How does a binder cover exposed leucines and isoleucines when they lie among charged side chains and loops whose backbones need hydrogen-bond partners? That was the problem posed to a nanobody by a site on the co-chaperone DjlA N-terminal domain-containing protein from Rhodospirillales. All structures and binding effects here were inferred by computation, not observed.

The target: MRQELQEIKVHIYEDGSISESELRLLRGLFAGGFGEEEAALLLDLNNVLSGEGLPEAFADLFVEMLAGYVVVDGAIDAARWEWMRSTMLNDNVIDAIELRLLGEIAARAKFVPDSLARYLK

The starting nanobody, our first baseline: QVQLQESGGGLVQAGGSLRLTCALSERSDNILVMGWFRQPPGKEREFVASLTVLDGSTHYTDSVKGRFTISRDNAENTLYLQMNSLKTEDTAVYYCAALEKHDDDDPYFILYWGQGTQVTVSS

Modelled complex:
């Protein structure tokens, strides 16, 4: 994990919340690269920090970055999807933001796997 | 299989109110999150609001915050969307969604969608 990302992570967990400035720094770091470690951080932050620790703008970052990680040019990357699905299935809490994420993946994908959406209209 | 049926849509003037209802065909203790999406004319489906079943926590898209309220009747397998101070930009087909988690030996998610209900807001 990049050192700047680790430093932000430690500070967020010590405070139990994400500030607007930290969110802006995360966006900048993610623009420089977004892989499995960055995706794992977003899932972990959403799982560990309950609603008041997450600013409203966090949901936008969470959904945009994770949907873009999983859906590339309208195609679901199978390894990334399976990793994210498995990670979310092992989480203690599945929350309202994750429904938004899964709906966005379903909207972007040309083909939606059975493990995500079986009854799309 | 769980089926979702939306109702309560219709024609309303700007500034007015509507209450959408989503009935689930059967009770499932494995439904973890429910929510609403909408598809405006000529646009892709977009998120509106969601509700975590366990603790009742909610999430709203910015454009509806303070005007729309998502809620659930704990006993009835029913999700609501109270829409106040409606704007012409709220015109869309509204879809109910539910996320179910199966925790057996091979766990997976199922994302259920309703068939949609039309909301039209006239100026």
């Amino acid at each position: 994990m990049r050192q700047e990302l680790q430093e932000i992570k430690v500070h967020i967990y010590e405070d139990g919340s994400i500030s607007e400035s930290e969110l802006r720094l995360l966006r900048g770091l993610f623009a420089g690269g977004f892989g499995e470690e960055e995706a794992a951080l977003l899932l972990d932050l959403n799982n560990v920090l309950s609603g008041e620790g997450l600013p409203e703008a966090f949901a936008d970052l969470f959904v945009e970055m994770l949907a873009g990680y999983v859906v590339v040019d309208g195609a679901i990357d199978a390894a990334r999807w399976e990793w994210m699905r498995s990670t979310m299935l092992n989480d203690n809490v599945i929350d309202a933001i994750e429904l938004r994420l899964l709906g966005e993946i379903a909207a972007r994908a040309k083909f939606v796997p059975d493990s995500l959406a079986r009854y799309l209209k | 299989q769980v089926q979702l049926q939306e109702s309560g849509g219709g024609l309303v003037q700007a500034g007015g109110s509507l209450r959408l209802t989503c009935a689930l065909s059967e009770r499932s203790d494995n439904i973890l999150v429910m929510g609403w999406f909408r598809q405006p004319p000529g646009k892709e489906r977009e998120f509106v609001a969601s509700l975590t079943v366990l603790d009742g926590s909610t999430h709203y898209t910015d454009s509806v915050k303070g005007r729309f309220t998502i809620s659930r009747d704990n006993a009835e397998n029913t999700l609501y969307l109270q829409m106040n101070s409606l704007k012409t930009e709220d015109t869309a087909v509204y879809y109910c969604a539910a996320l179910e988690k199966h925790d057996d030996d091979d766990p997976y998610f199922i994302l259920y969608w309703g068939q949609g209900t039309q909301v039209t807001v006239s100026s």

Numbering runs sequentially along each chain, rather than by an antibody scheme.

## Positions 33 and 54

The first mutant, p.Val33Ala in CDR1 with p.Leu54Arg in CDR2, was predicted to improve binding. The smaller alanine still lay against target Asp95 and Leu99 but gave up Ile94 and Ala96. Arginine grazed target Val93, whereas leucine had had no steady partner. These contacts did not readily explain the gain. Both mutations entered the baseline.

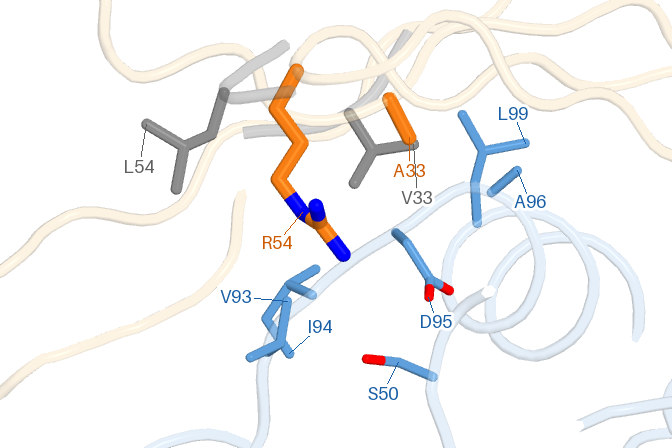
Mutations p.Val33Ala and p.Leu54Arg near target Val93, Asp95 and Leu99, with old side chains gray, new ones orange and target residues blue. Dashes in these pictures mark polar contacts in a single prediction; the discussion ignores those that don't recur across predictions.

## Positions 51 and 111

With p.Leu51Ser in CDR2 and p.Leu111His in CDR3, predicted binding was far weaker. Binder Leu51 had hardly reached the target, while Leu111 had rested on target Leu99 and Leu102 and paired backbones with Tyr119. A polar ring may have suited that greasy patch poorly, but the mutant could not be placed reliably.

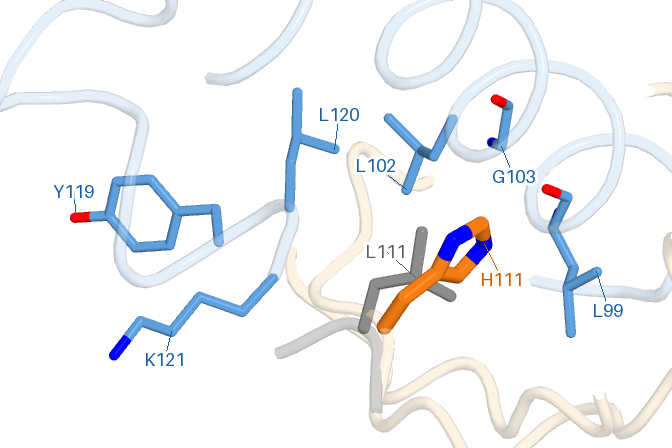
Mutation p.Leu111His, laid onto the earlier pose, near target Leu99, Leu102 and Tyr119.

## Positions 32, 101 and 110

Together, p.Leu32Asn in CDR1 and p.Lys101Val and p.Ile110Thr in CDR3 were predicted to stabilize the complex. Asparagine replaced a nonpolar contact with target Ile94 by a hydrogen bond to its backbone. Valine kept Ile94 covered while releasing target Leu89, and threonine settled against target Arg118. Satisfying both the polar and oily parts of Ile94 may have helped, although hydrogen bonds to target Ala96 were lost. All three were carried forward.

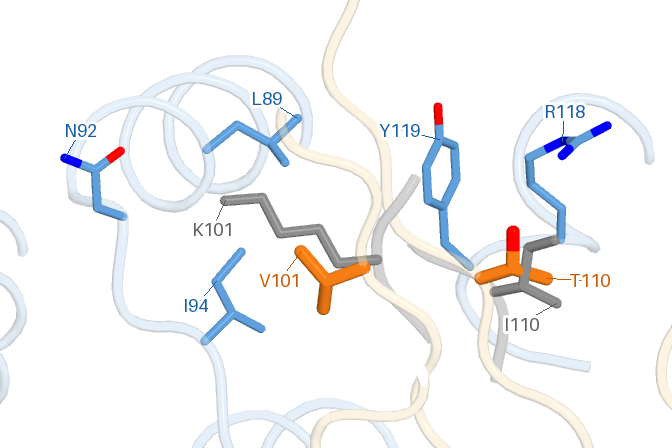
Mutations p.Lys101Val and p.Ile110Thr beside target Leu89, Ile94 and Arg118.

## Positions 32 and 109

For p.Asn32Phe with CDR3's p.Phe109Arg, predicted affinity was much lower. Binder position 32 lost its hydrogen bond to target Ile94. Phe109 had nestled among target Trp81, Arg85, Met88, Leu89, Leu102 and Tyr119; arginine retained Leu89 and formed a salt bridge with target Glu98. That ion pair was probably poor compensation for a buried aromatic ring.

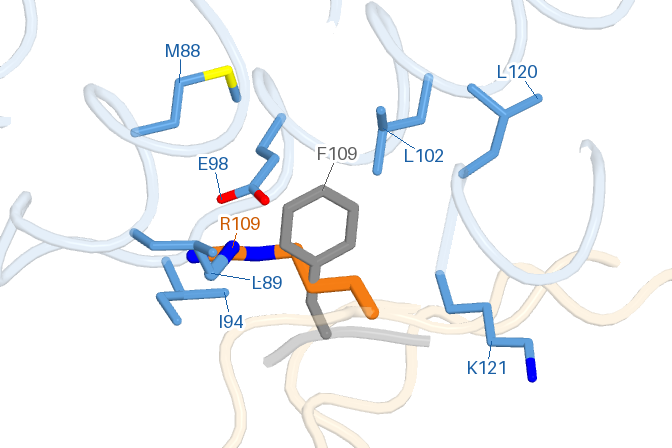
Mutation p.Phe109Arg among target Leu89, Glu98 and Leu102.

## Positions 52, 107 and 110

The mutant carrying p.Thr52Asp in CDR2 with p.Pro107Thr and p.Thr110Ile in CDR3 was inferior by the score. Where threonine had touched target Asp95, aspartate brought a like charge, a plausible source of repulsion. Binder Thr107 leaned on target Leu89, and position 110 traded target Arg118 for Lys121.

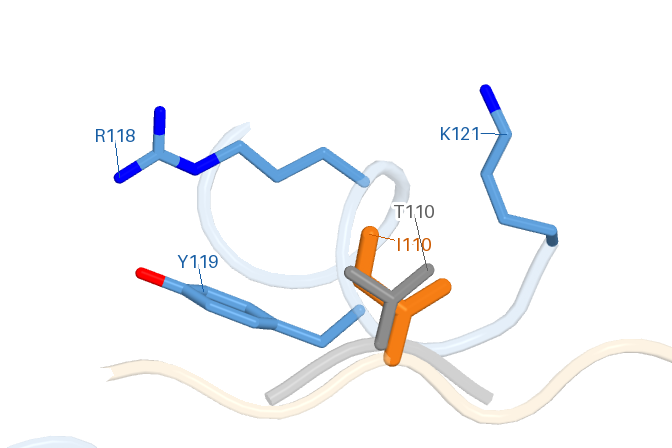
Mutation p.Thr110Ile with target Arg118, Tyr119 and Lys121.

## Positions 35, 97 and 111

Combining p.Gly35Tyr in CDR1 with p.Ala97Met and p.Leu111Arg in CDR3 was predicted to impair binding. Glycine and alanine had only brushed target Leu99, and both replacements reached target Gly103. Arginine left target Leu102 and Leu120 for Ala106. The added bulk may have displaced the nanobody, which shifted and lost its hydrogen bond from Asn32 to target Ile94.

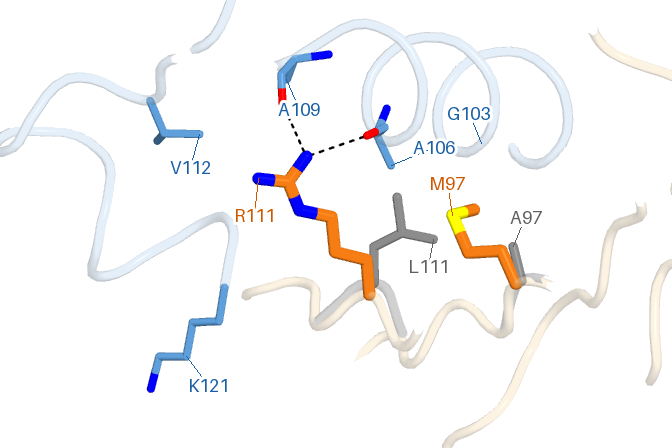
Mutations p.Leu111Arg and p.Ala97Met near target Gly103, Ala106 and Lys121, with the old binder laid onto the new pose.

## Positions 97, 109 and 111

Next came p.Ala97Leu, p.Phe109Tyr and p.Leu111Glu, which were predicted to destabilize the complex greatly. In an altered pose, the new leucine met target Leu99, but tyrosine lost target Met88, Leu89 and Tyr119. Glutamate scarcely touched target Leu102, perhaps because a carboxylate is costly to strip of water beside nonpolar residues.

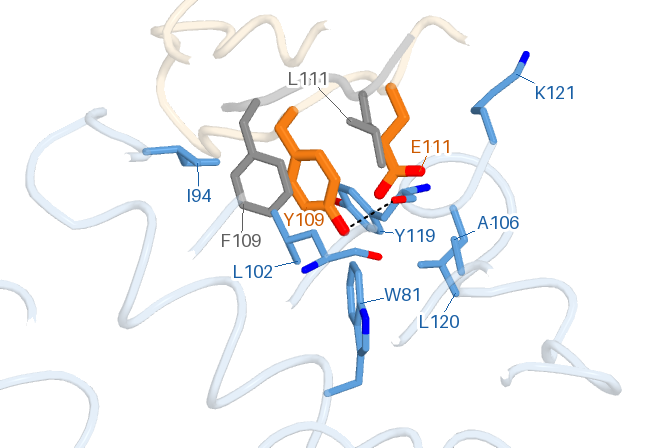
Mutations p.Phe109Tyr and p.Leu111Glu amid target Trp81, Leu102 and Leu120.

## Positions 107 and 111

Pairing p.Pro107Thr with p.Leu111Asn made predicted binding far weaker. No trustworthy pose emerged, so the new contacts were unknown. Asparagine is close to leucine in size, which hinted that polarity beside target Leu102 and Leu120 was the difficulty.

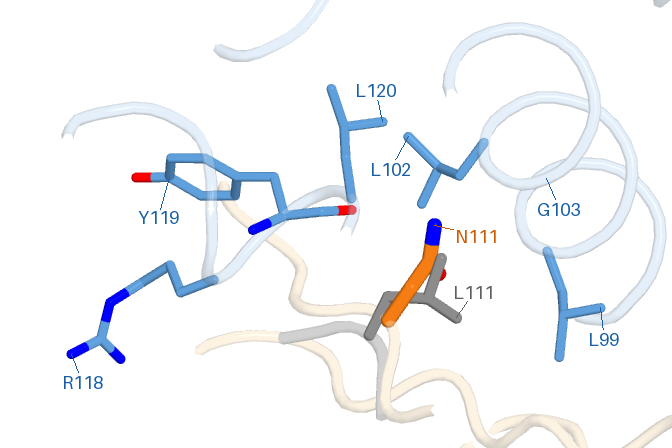
Mutation p.Leu111Asn, superimposed on the earlier pose, beside target Leu102, Arg118 and Leu120.

## Positions 33, 99 and 110

With p.Ala33Val, CDR3's p.Leu99Val and p.Thr110Ile, predicted affinity was essentially unchanged. Binder Val33 exchanged target Ala96 for Ile94, and Ile110 stayed on target Arg118. Binder Val99 held target Ile94 but released Glu98, Leu99 and Leu102. CDR2 regained hydrogen bonds to target Ala96, so gains and losses may have cancelled. The baseline stood.

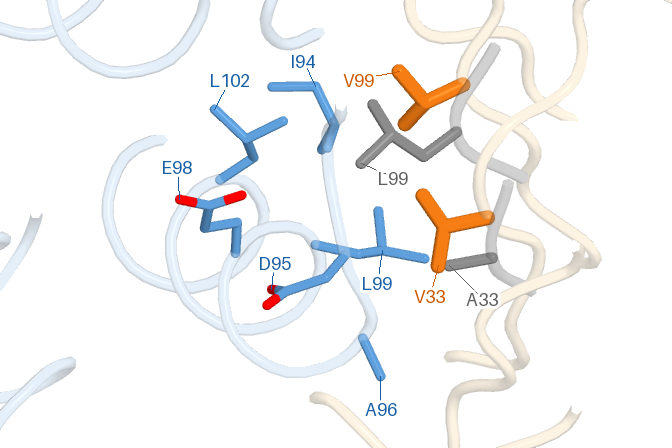
Mutations p.Ala33Val and p.Leu99Val facing target Ile94, Asp95 and Leu99.

## Positions 99 and 109

The pair p.Leu99Met and p.Phe109Leu was predicted to impair binding. Methionine kept its predecessor's partners. Leucine at 109 held target Leu89 and Leu102 but lost Trp81, Arg85, Met88 and Tyr119, suggesting that hydrophobicity alone could not replace the broad ring.

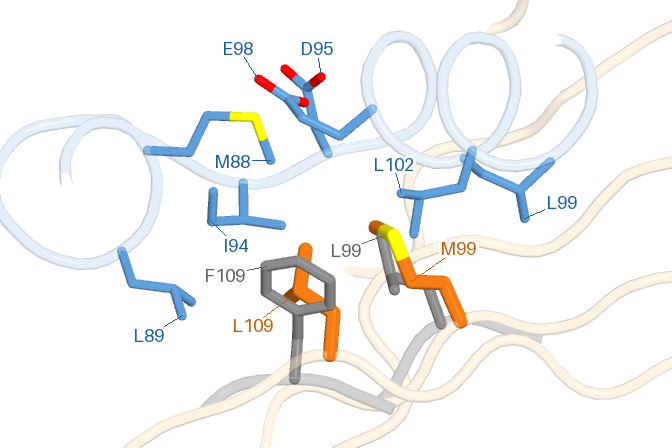
Mutations p.Phe109Leu and p.Leu99Met with target Met88, Leu89 and Leu102.

## Positions 52 and 111

Introducing p.Thr52Trp and p.Leu111Tyr gave a mutant far inferior by the score. Threonine had sat against target Asp95, and leucine against target Leu102 and Leu120. Either larger ring might have crowded the interface, but without a dependable pose this remained conjecture.

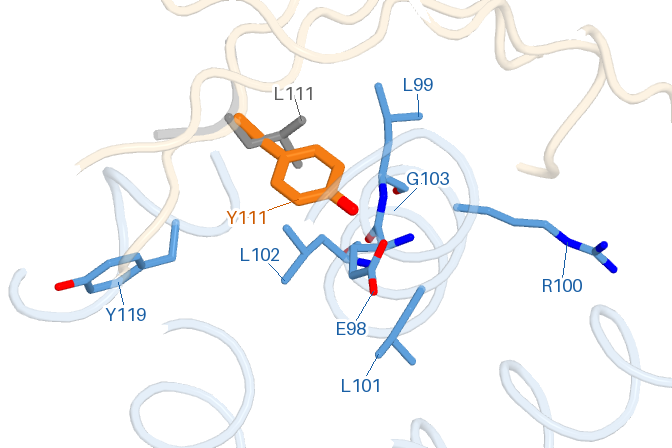
Mutation p.Leu111Tyr, placed on the earlier pose, near target Leu99, Leu102 and Tyr119.

## Positions 35 and 111

After p.Gly35His and p.Leu111Ile, predicted affinity was much lower. Histidine merely skimmed the target, while isoleucine moved to target Ala106 and switched its backbone pairing from target Arg118 to Lys121. The pose shifted, as it had with tyrosine at 35, so bulk there may have mattered as much as the branching at 111.

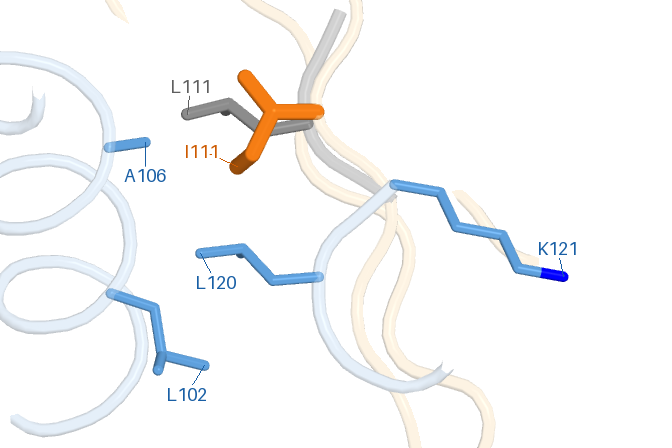
Mutation p.Leu111Ile near target Leu102, Ala106 and Lys121, with the old binder overlaid on the new pose.

## Positions 99 and 107

With p.Leu99Val and p.Pro107Thr, predicted binding was stronger. Valine kept target Ile94 and Leu99 while giving up Glu98 and Leu102. Threonine rested on target Leu89, which proline had only grazed. Binder Asn32 also nestled against target Ile94, and Ser50 regained its hydrogen bond to target Ala96, possibly reflecting a better seating of the loops. Both mutations had appeared in discarded mutants, so their companions apparently mattered. Both joined the baseline.

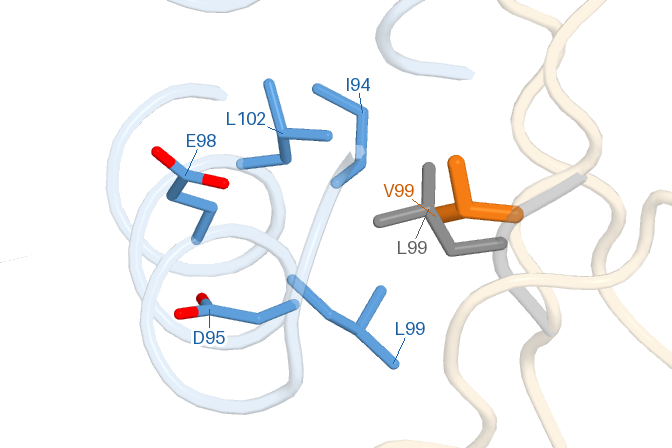
Mutation p.Leu99Val opposite target Ile94, Leu99 and Leu102.

## Positions 32 and 111

The combination of p.Asn32Gly and p.Leu111His was predicted to destabilize the complex severely. Glycine had no side chain to hydrogen-bond with target Ile94. Histidine touched target Leu102 in a shifted pose, but lost Tyr119, Leu120 and the backbone pairing with Arg118. Separate anchors seemed to have loosened together.

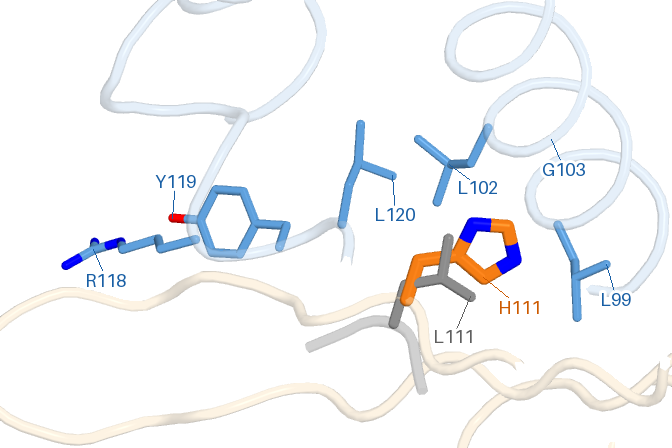
Mutation p.Leu111His among target Leu102, Arg118, Tyr119 and Leu120.

## Positions 99 and 101

For p.Val99Leu with p.Val101Met, predicted binding was weaker. Leucine recovered target Glu98 and Leu102, while methionine kept target Ile94 but lost Asn92. Binder Ser50 also let go of target Ala96, so the longer side chains may have unsettled neighboring contacts.

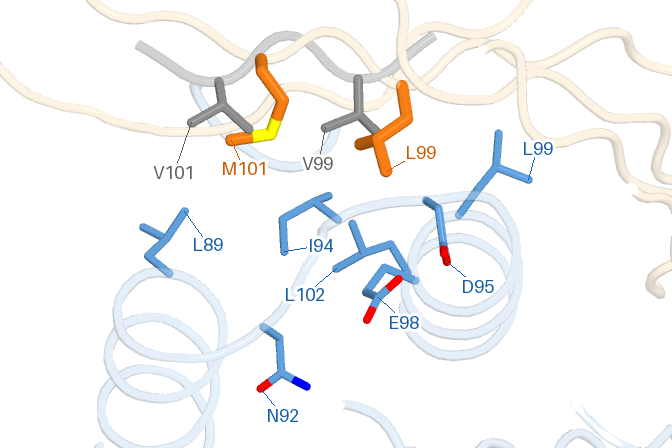
Mutations p.Val99Leu and p.Val101Met alongside target Asn92, Ile94 and Leu102.

## What the predictions favored

The best design carried p.Leu32Asn, p.Val33Ala, p.Leu54Arg, p.Leu99Val, p.Lys101Val, p.Pro107Thr and p.Ile110Thr. Its interface was confidently modelled, and its predicted binding was far stronger than the starting nanobody's.

Its sequence: QVQLQESGGGLVQAGGSLRLTCALSERSDNINAMGWFRQPPGKEREFVASLTVRDGSTHYTDSVKGRFTISRDNAENTLYLQMNSLKTEDTAVYYCAAVEVHDDDDTYFTLYWGQGTQVTVSS

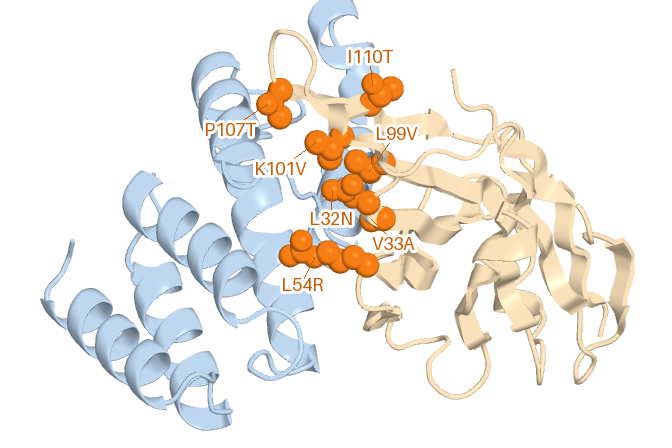
The final complex, with the target pale blue, the binder pale orange and side chains that differ from the start as orange spheres.

So what did this target want? Since mutations always came in groups, individual preferences remained inferences. The predictions favored a hydrophobic CDR3 core: Phe109 against target Leu89, Ile94, Leu102 and Tyr119, and Leu111 against target Tyr119 and Leu120, pairing backbones with Arg118. The binder's framework residues Phe37, Phe47 and Trp113, never varied, extended this surface.

Around the target's Ile94 loop, the predictions favored compact binder residues: Ala33, Val99 and Val101 for packing, and Asn32, Ser50 and Thr52 for hydrogen bonds to the backbone, with Thr107 on nearby target Leu89. They disfavored mutants that replaced Phe109 or Leu111, even conservatively, enlarged Gly35, removed the amide at 32, or set an acid beside target Asp95.